# Designing a minibinder for a Naegleria EF-hand protein

This site asks a binder to cover oily side chains while also satisfying the polar groups around them. The target, an EF-hand domain-containing protein from Naegleria, presents hydrophobic helical surface bordered by an acidic loop and exposed backbone. Burying hydrocarbon is generally favorable, but burying a polar group without a partner costs energy.

The target sequence, possibly one domain of the protein: MKNRSFAPEQVQQFIGAFSQFDTEGDGSIDVRQVGHLMFLIGLTPSEEEVTNIMNEIEQANGDLIQRKRIEEAQMNEEEMEEPTIRMGFIDFLNKLEDFKNIHPEQFVAIESNMSDELQ

The starting binder, 68 residues long: PPRRSIAERLRAALAKFARRMWRIGQEYVEYAERNGLDLDEVRESLARIFGRLMIRFLRRFFEEVERA

The predicted pose of the binder on its target:
């Protein structure tokens, strides 16, 4: 209903696709897979758009990790080591919102493209 | 004959599946909280997709066991 958030049916399809790229089973993906994941969903981002998403995740990932540490400082204080840039599902949803603002027409056909993947 | 029983292989694969679903679900709930979405709808939606993914996971697991 809101233009900024996805319908539950769309998010279900995104979860199904995202889970296929989570080879480690930890709820996140290697950010370098975001272009392939978007193609699996039925989107057609340009190479430049994929690169921009990756760069934004690298920046946000640092900020997000720092914010989580502040929020959890009293519960579990661990030193963070991030040799690989990872993309969580919430990061993916936010980037899909950004992409939808630019290419809303690509999201009209997603339901028909994704039904095969879930069955 | 396989070295591990089917039950042991299923348990390991199911643990990985459950961890994945738990992590993704927590992030969707967090997204919903940040965006003011109806959490009851989000949780209902998670139950539906996790159920469908579990059925698909079990089907694929046992098809692979039969093929081997």
């Amino acid at each position: 209903m809101k233009n900024r958030s996805f319908a539950p049916e769309q998010v279900q399809q995104f979860i199904g696709a995202f889970s296929q790229f989570d080879t480690e089973g930890d709820g996140s993906i290697d950010v370098r897979q975001v272009g392939h994941l978007m193609f699996l969903i039925g989107l057609t981002p340009s190479e430049e758009e994929v690169t921009n998403i990756m760069n934004e995740i690298e920046q946000a990932n640092g900020d997000l990790i720092q914010r989580k540490r502040i929020e959890e400082a009293q519960m579990n204080e661990e030193e963070m080591e991030e040799p690989t840039i990872r993309m969580g599902f919430i990061d993916f949803l936010n980037k899909l919102e950004d992409f939808k603002n630019i290419h809303p027409e690509q999201f009209v056909a997603i339901e028909s493209n994704m039904s095969d993947e879930l069955q | 004959p396989p070295r591990r029983s089917i039950a042991e292989r299923l348990r390991a694969a199911l643990a990985k599946f459950a961890r994945r679903m738990w992590r993704i679900g927590q992030e969707y709930v967090e997204y919903a909280e940040r965006n003011g979405l109806d959490l009851d709808e989000v949780r209902e939606s998670l139950a539906r997709i996790f159920g469908r993914l579990m059925i698909r996971f079990l089907r694929r697991f046992f098809e692979e066991v039969e093929r081997a």

All structures and shifts in binding described here come from computation, not experiment.

The binder uses two helices. The first runs from the target's acidic loop (Asp22 to Asp26), across its hydrophobic patch (Ile15, Phe18, Phe89), to its Glu97. The second lies along the target's Gln12 and Ile15. Every change is made in the binder, and each mutant is compared with the baseline, the best design so far.

## The acidic loop and the backbone at Phe89

K16R is predicted to diminish binding. The binder's Lys16 hydrogen bonds to the backbone of target Thr23 and lies against Glu24 and Gly25, whereas arginine only grazes Gly25. The charge is preserved, so the shape of the side chain probably matters.

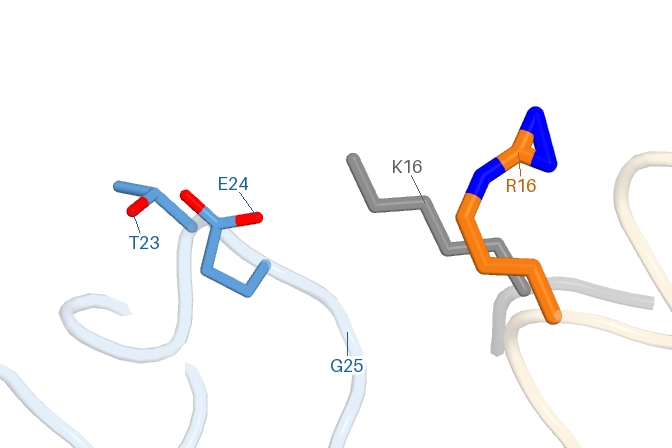
K16R beside target Thr23, Glu24 and Gly25, with the old side chain gray, the new one orange and target residues blue, as in all close-ups. Dashes in these pictures mark polar contacts in a single prediction; the description keeps to bonds found in a majority of the models.

R19N/E27Y is a far poorer predicted binder, and no reliable complex emerges. The binder's Arg19 only brushes target Gly25, but its Glu27 accepts hydrogen bonds from the backbone of target Phe89 and Ile90. Losing that carboxylate is the likelier cause, though the changes are not separated.

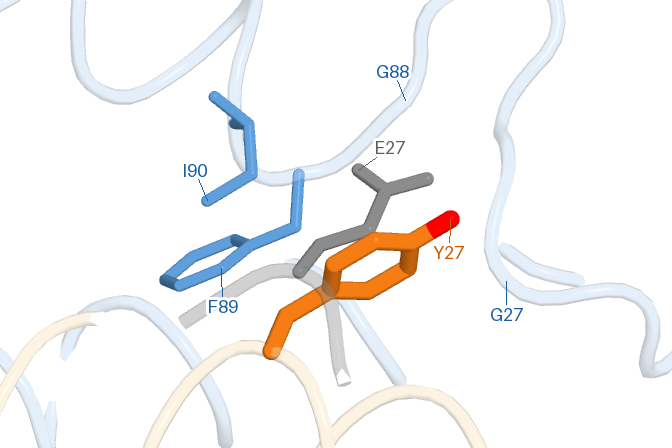
E27Y near target Gly27, Gly88, Phe89 and Ile90.

## The hydrophobic patch and its borders

I49M ranks much lower. In the baseline, the binder's Ile49 rests on target Gln12 and Ile15; with methionine, the binder cannot be placed with confidence. A compact, branched side chain may fit here better than a long, flexible one.

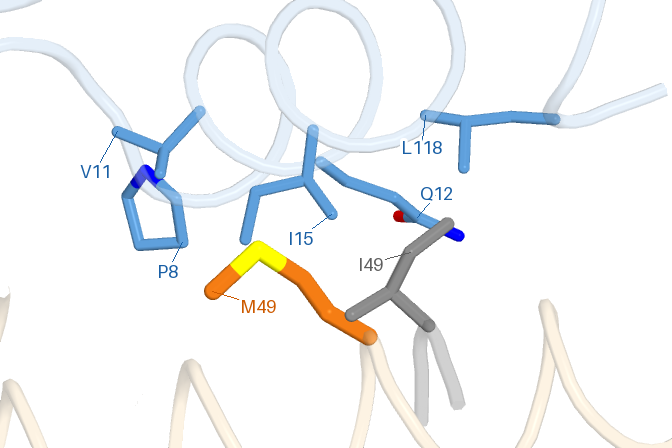
I49M among target Pro8, Val11, Gln12, Ile15 and Leu118.

I24M/R56L is expected to hurt badly. The binder's Ile24 nestles among target Ile15, Phe18, Ser19 and Phe89, but Met24 meets Ile90 instead, while binder position 56 moves from target Leu118 to Ser19. The whole binder settles differently, losing the backbone hydrogen bonds made by its Lys16 and Arg20. Either change could be responsible.

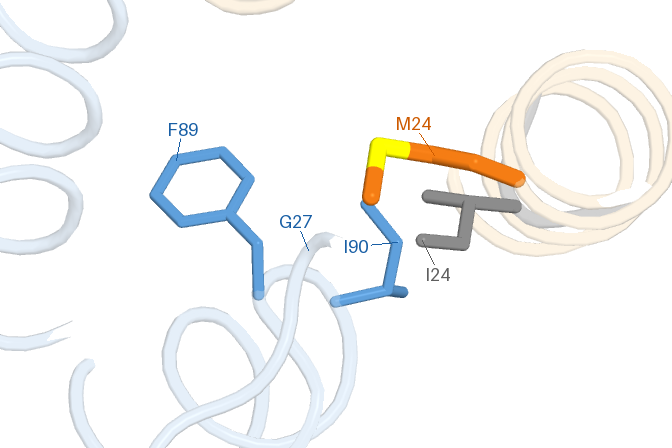
I24M with target Gly27, Phe89 and Ile90, the old binder overlaid on the new pose.

R20E/E27K is predicted to diminish binding sharply, leaving no dependable model. The binder's Arg20 forms a salt bridge with target Asp22 and hydrogen bonds to its backbone, and glutamate would bring like charges together. Lys27, for its part, cannot accept the backbone hydrogen bonds that Glu27 does. Both charge reversals plausibly contribute.

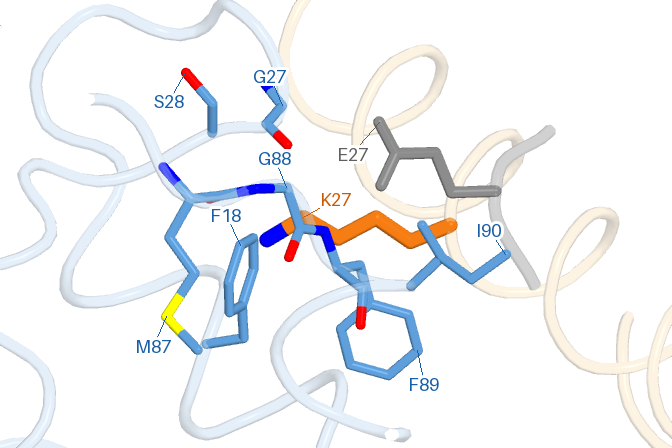
E27K near target Phe18, Gly88, Phe89 and Ile90, the mutant overlaid on the earlier pose.

R20K/I49N is a poorer predicted binder. Lys20 hydrogen bonds to the backbone of target Ser19 and Asp22, but the salt bridge is gone. Asn49 keeps target Gln12 and loses Ile15, and the binder's Ser45 gives up its bond to the backbone of target Pro8. The cost cannot be divided between the changes.

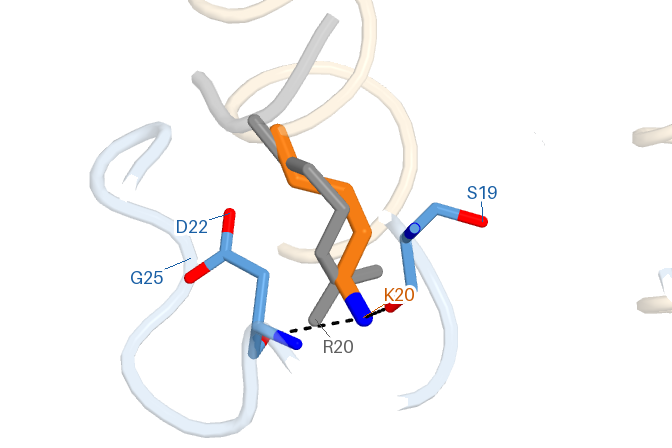
R20K beside target Ser19, Asp22 and Gly25.

I24S ranks far lower, with no trustworthy placement of the binder. Small, polar serine presumably cannot cover target Ile15, Phe18 and Phe89 as isoleucine does. Because this change is made alone, it is direct evidence that binder position 24 matters to the predicted interface.

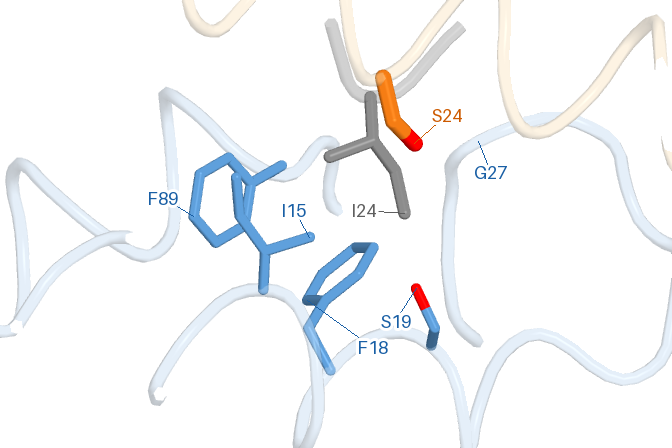
I24S facing target Ile15, Phe18, Ser19 and Phe89.

## Along the first binder helix

R19L is expected to hurt. Both arginine and leucine merely skim target Gly25, so the contacts do not explain the result.

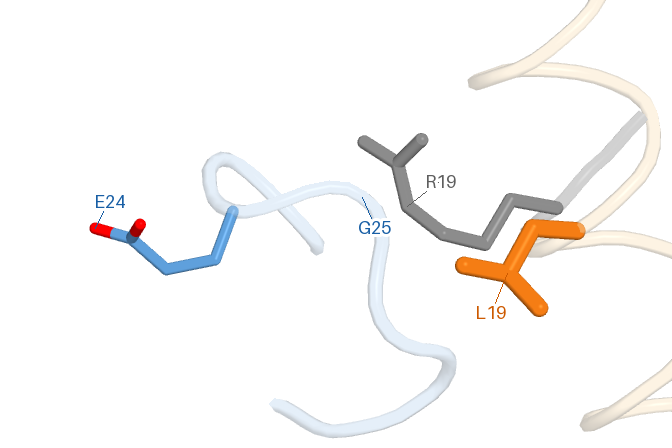
R19L near target Glu24 and Gly25.

K16H is a much poorer predicted binder and yields no credible complex. Histidine is shorter than lysine and mostly neutral, so it may fail to reach the backbone of target Thr23. Together with the arginine result, this suggests a preference for lysine's slender chain and terminal amine.

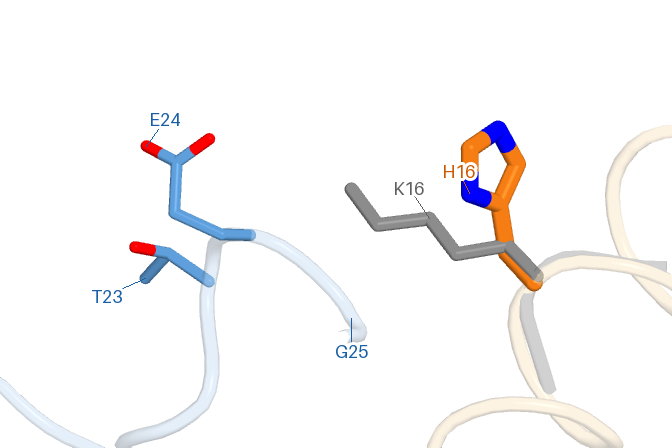
K16H near target Thr23, Glu24 and Gly25, the mutant overlaid on the earlier pose.

E27L/R59E ranks far below the baseline. Leu27 cannot make the bonds to the backbone of target Phe89 and Ile90, and in a displaced binder it lies against target Ile15, Phe18, Ser19 and Gly27. The binder's Lys16 and Arg20 lose their backbone bonds too. Binder position 59 makes no lasting contact before or after, which points to Leu27 without proving it responsible.

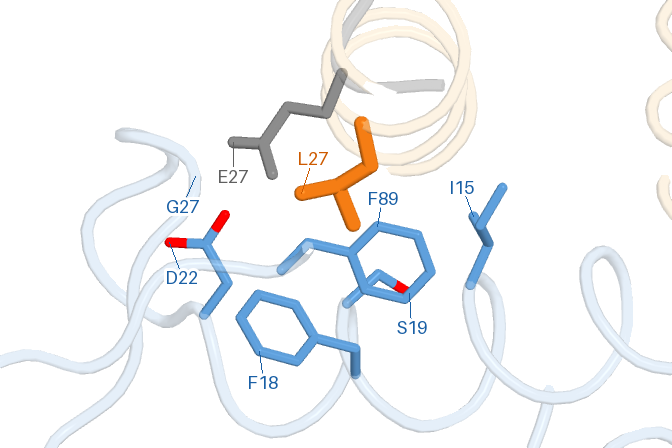
E27L with target Ile15, Phe18, Ser19 and Gly27, the old binder overlaid on the new pose.

K16R/R19M is predicted to diminish binding greatly. Arg16 again misses the backbone of target Thr23, Met19 hardly reaches target Gly25, and the binder's Leu37 leaves target Ser5. The drop exceeds that of K16R alone, suggesting that Met19 adds a cost of its own.

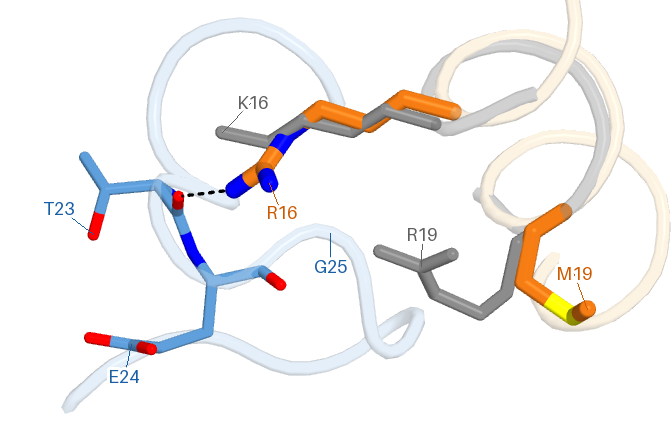
K16R/R19M beside target Thr23, Glu24 and Gly25.

R19Y leaves predicted binding about the same, and the baseline is kept. Tyrosine gains contact with target Asp26, while the binder's Lys16 loses its bond to target Thr23; the effects may cancel. Evidently, binder position 19 does not strictly require a positive charge.

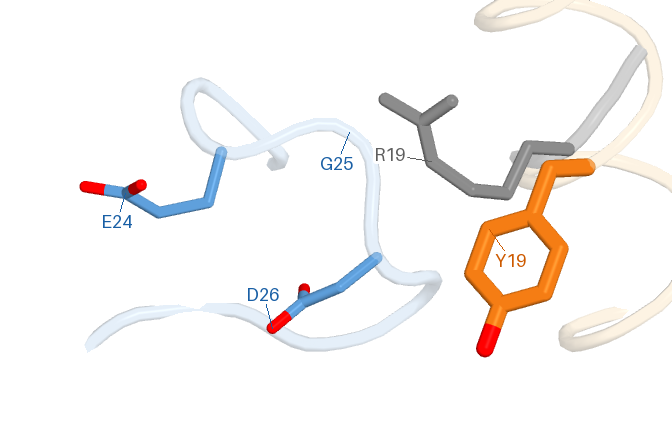
R19Y near target Glu24, Gly25 and Asp26.

## Around target Phe89 and Leu93

Y28W is expected to hurt severely, and the complex becomes too uncertain to read. The binder's Tyr28 sits against target Val11 and Phe89, where the larger indole ring may be hard to accommodate without disturbing its surroundings.

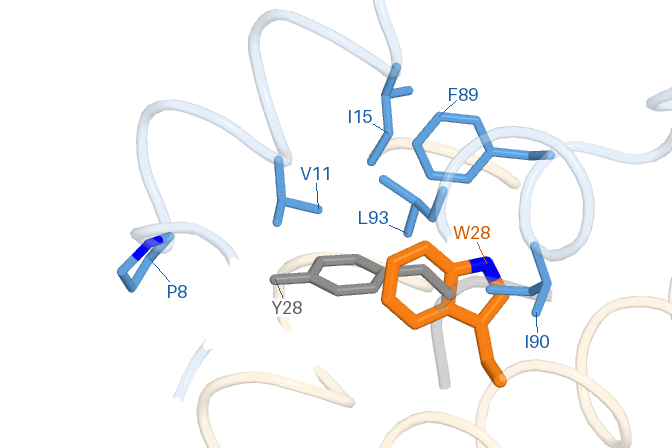
Y28W among target Val11, Ile15, Phe89 and Leu93.

E27H/R52M ranks much lower, again without a convincing bound arrangement. The binder's Arg52 has only glancing contact with target Gln12 and Leu118, so suspicion falls on the loss of its Glu27. Every mutant so far that removes this carboxylate fares badly, although each carries a second change.

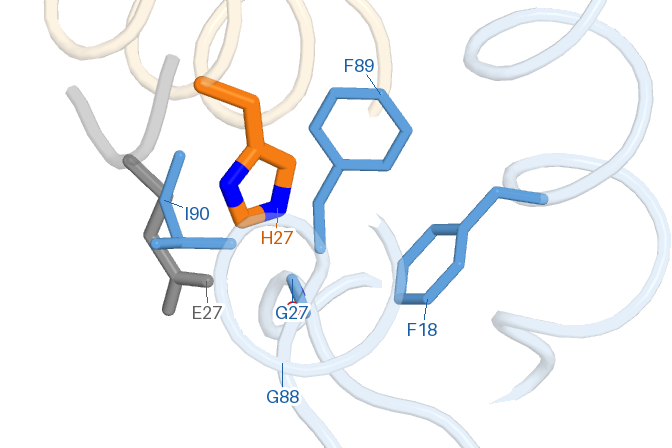
E27H near target Phe18, Gly88, Phe89 and Ile90.

Y28W/Y31W is a far poorer predicted binder. Trp28 keeps target Val11 and Phe89 and adds Ile15 and Leu93. Trp31 reaches target Phe6 and hydrogen bonds to Asn94, in place of tyrosine's bond to Glu97. However, the binder's Ser45 loses its bonds to target Pro8 and Gln12. Bigger rings can touch more surface and still, apparently, spoil the overall fit.

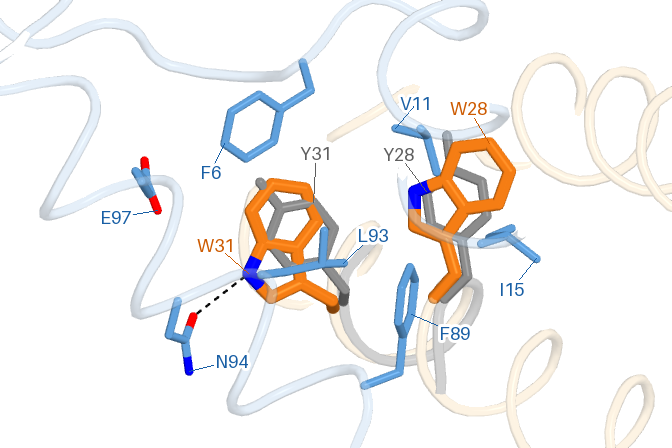
Y28W/Y31W with target Val11, Ile15, Phe89, Leu93, Asn94 and Glu97.

## The target's N-terminal region and nearby helices

L37E is predicted to boost binding and becomes the baseline. Leu37, in the binder's loop, touches target Ser5, whereas glutamate finds no consistent partner. The binder repositions: its Met21 meets target Ile15, its Tyr28 meets Ile90, and its Tyr31 hydrogen bonds to Asn94. In exchange, binder Ile24, Glu27 and Glu30 lose touch with target Ser19, Gly88 and Ile90, respectively. Attraction to target Arg4 may contribute, but no direct contact of Glu37 explains the gain.

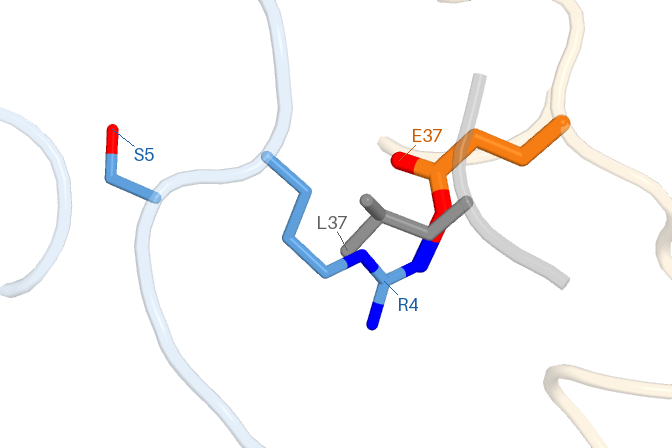
L37E near target Arg4 and Ser5.

S45F/R56L, built on L37E, ranks lower. The binder's Ser45 now only grazes target Pro8, while phenylalanine lies against Arg4, Pro8 and Val11. Binder position 56 remains marginal, skimming target Gln12 and Met114 as arginine and just Gln12 as leucine. The added contact brings no net benefit, and the cause of the loss is unclear.

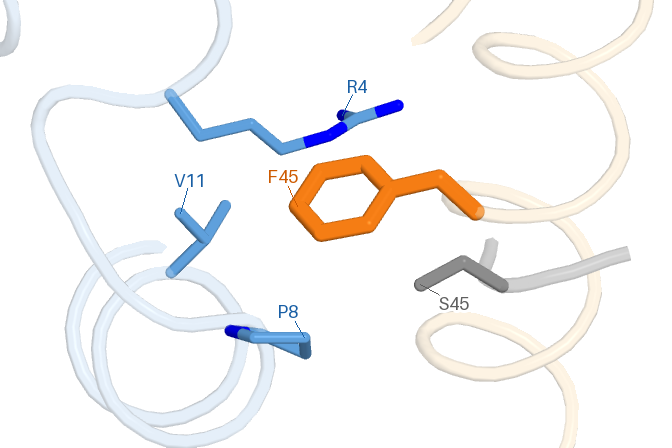
S45F beside target Arg4, Pro8 and Val11.

E27D/N35R, also built on L37E, is a better predicted binder and is kept. In the baseline, Glu27 hydrogen bonds to the backbone of target Phe89 alone; the shorter Asp27 engages that of Ile90 as well. Arg35 forms a salt bridge with target Glu97, where asparagine had no stable partner. The binder's Tyr31 trades its bond to target Asn94 for one to Ser5, and its Glu30 regains target Ile90. Both changes look useful, but neither is tested alone.

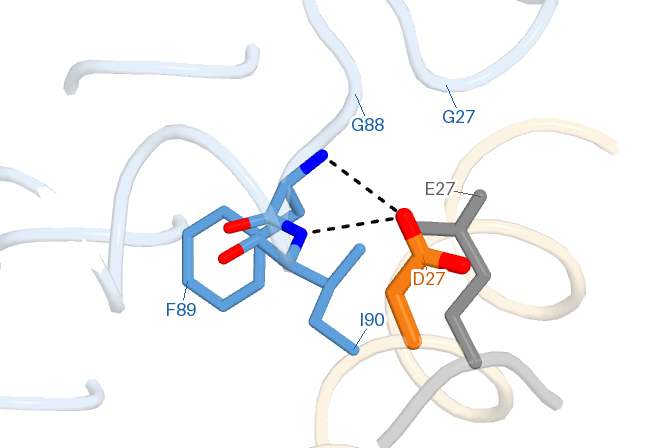
E27D beside target Gly88, Phe89 and Ile90.

## The interface as a whole

The best design carries E27D/N35R/L37E and ranks far higher than the start. In its confidently modelled interface, the binder's Glu37 now touches target Arg4 and hydrogen bonds to the backbone of Ser5.

Its sequence: PPRRSIAERLRAALAKFARRMWRIGQDYVEYAERRGEDLDEVRESLARIFGRLMIRFLRRFFEEVERA

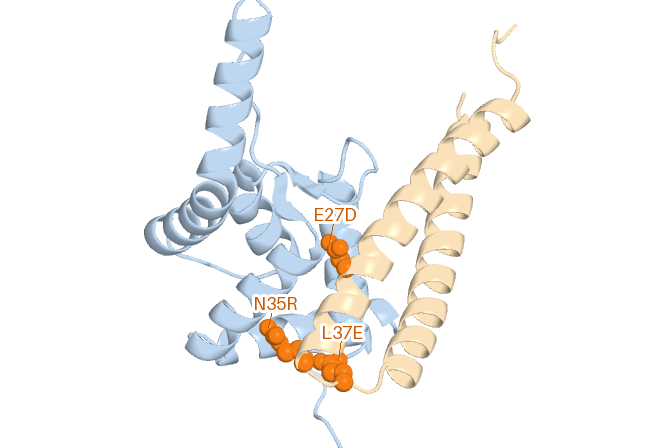
The final complex, with the target pale blue, the binder pale orange and side chains that differ from the start as orange spheres.

At the center, the predictions favor branched hydrophobic side chains: binder Ile24 over target Ile15, Phe18 and Phe89, and binder Ile49 against target Val11 and Gln12. Binder Tyr28 and Tyr31 extend this cover toward target Leu93, with Tyr31 also hydrogen bonding to target Ser5 and Glu97.

Around that center, they favor well-placed polar groups. Binder Lys16 and Arg20 engage the target's acidic loop, and a carboxylate at binder position 27 meets the backbone of target Phe89 and Ile90. The best combination uses aspartate there, binder Arg35 opposite target Glu97, and binder Glu37 beside the target's N-terminal loop.

The predictions argue against replacing Lys16, removing the carboxylate at position 27, putting serine at 24 or methionine at 49, and enlarging Tyr28 to tryptophan. On this target, matching shape and hydrogen-bonding partners appears to count for more than adding bulk.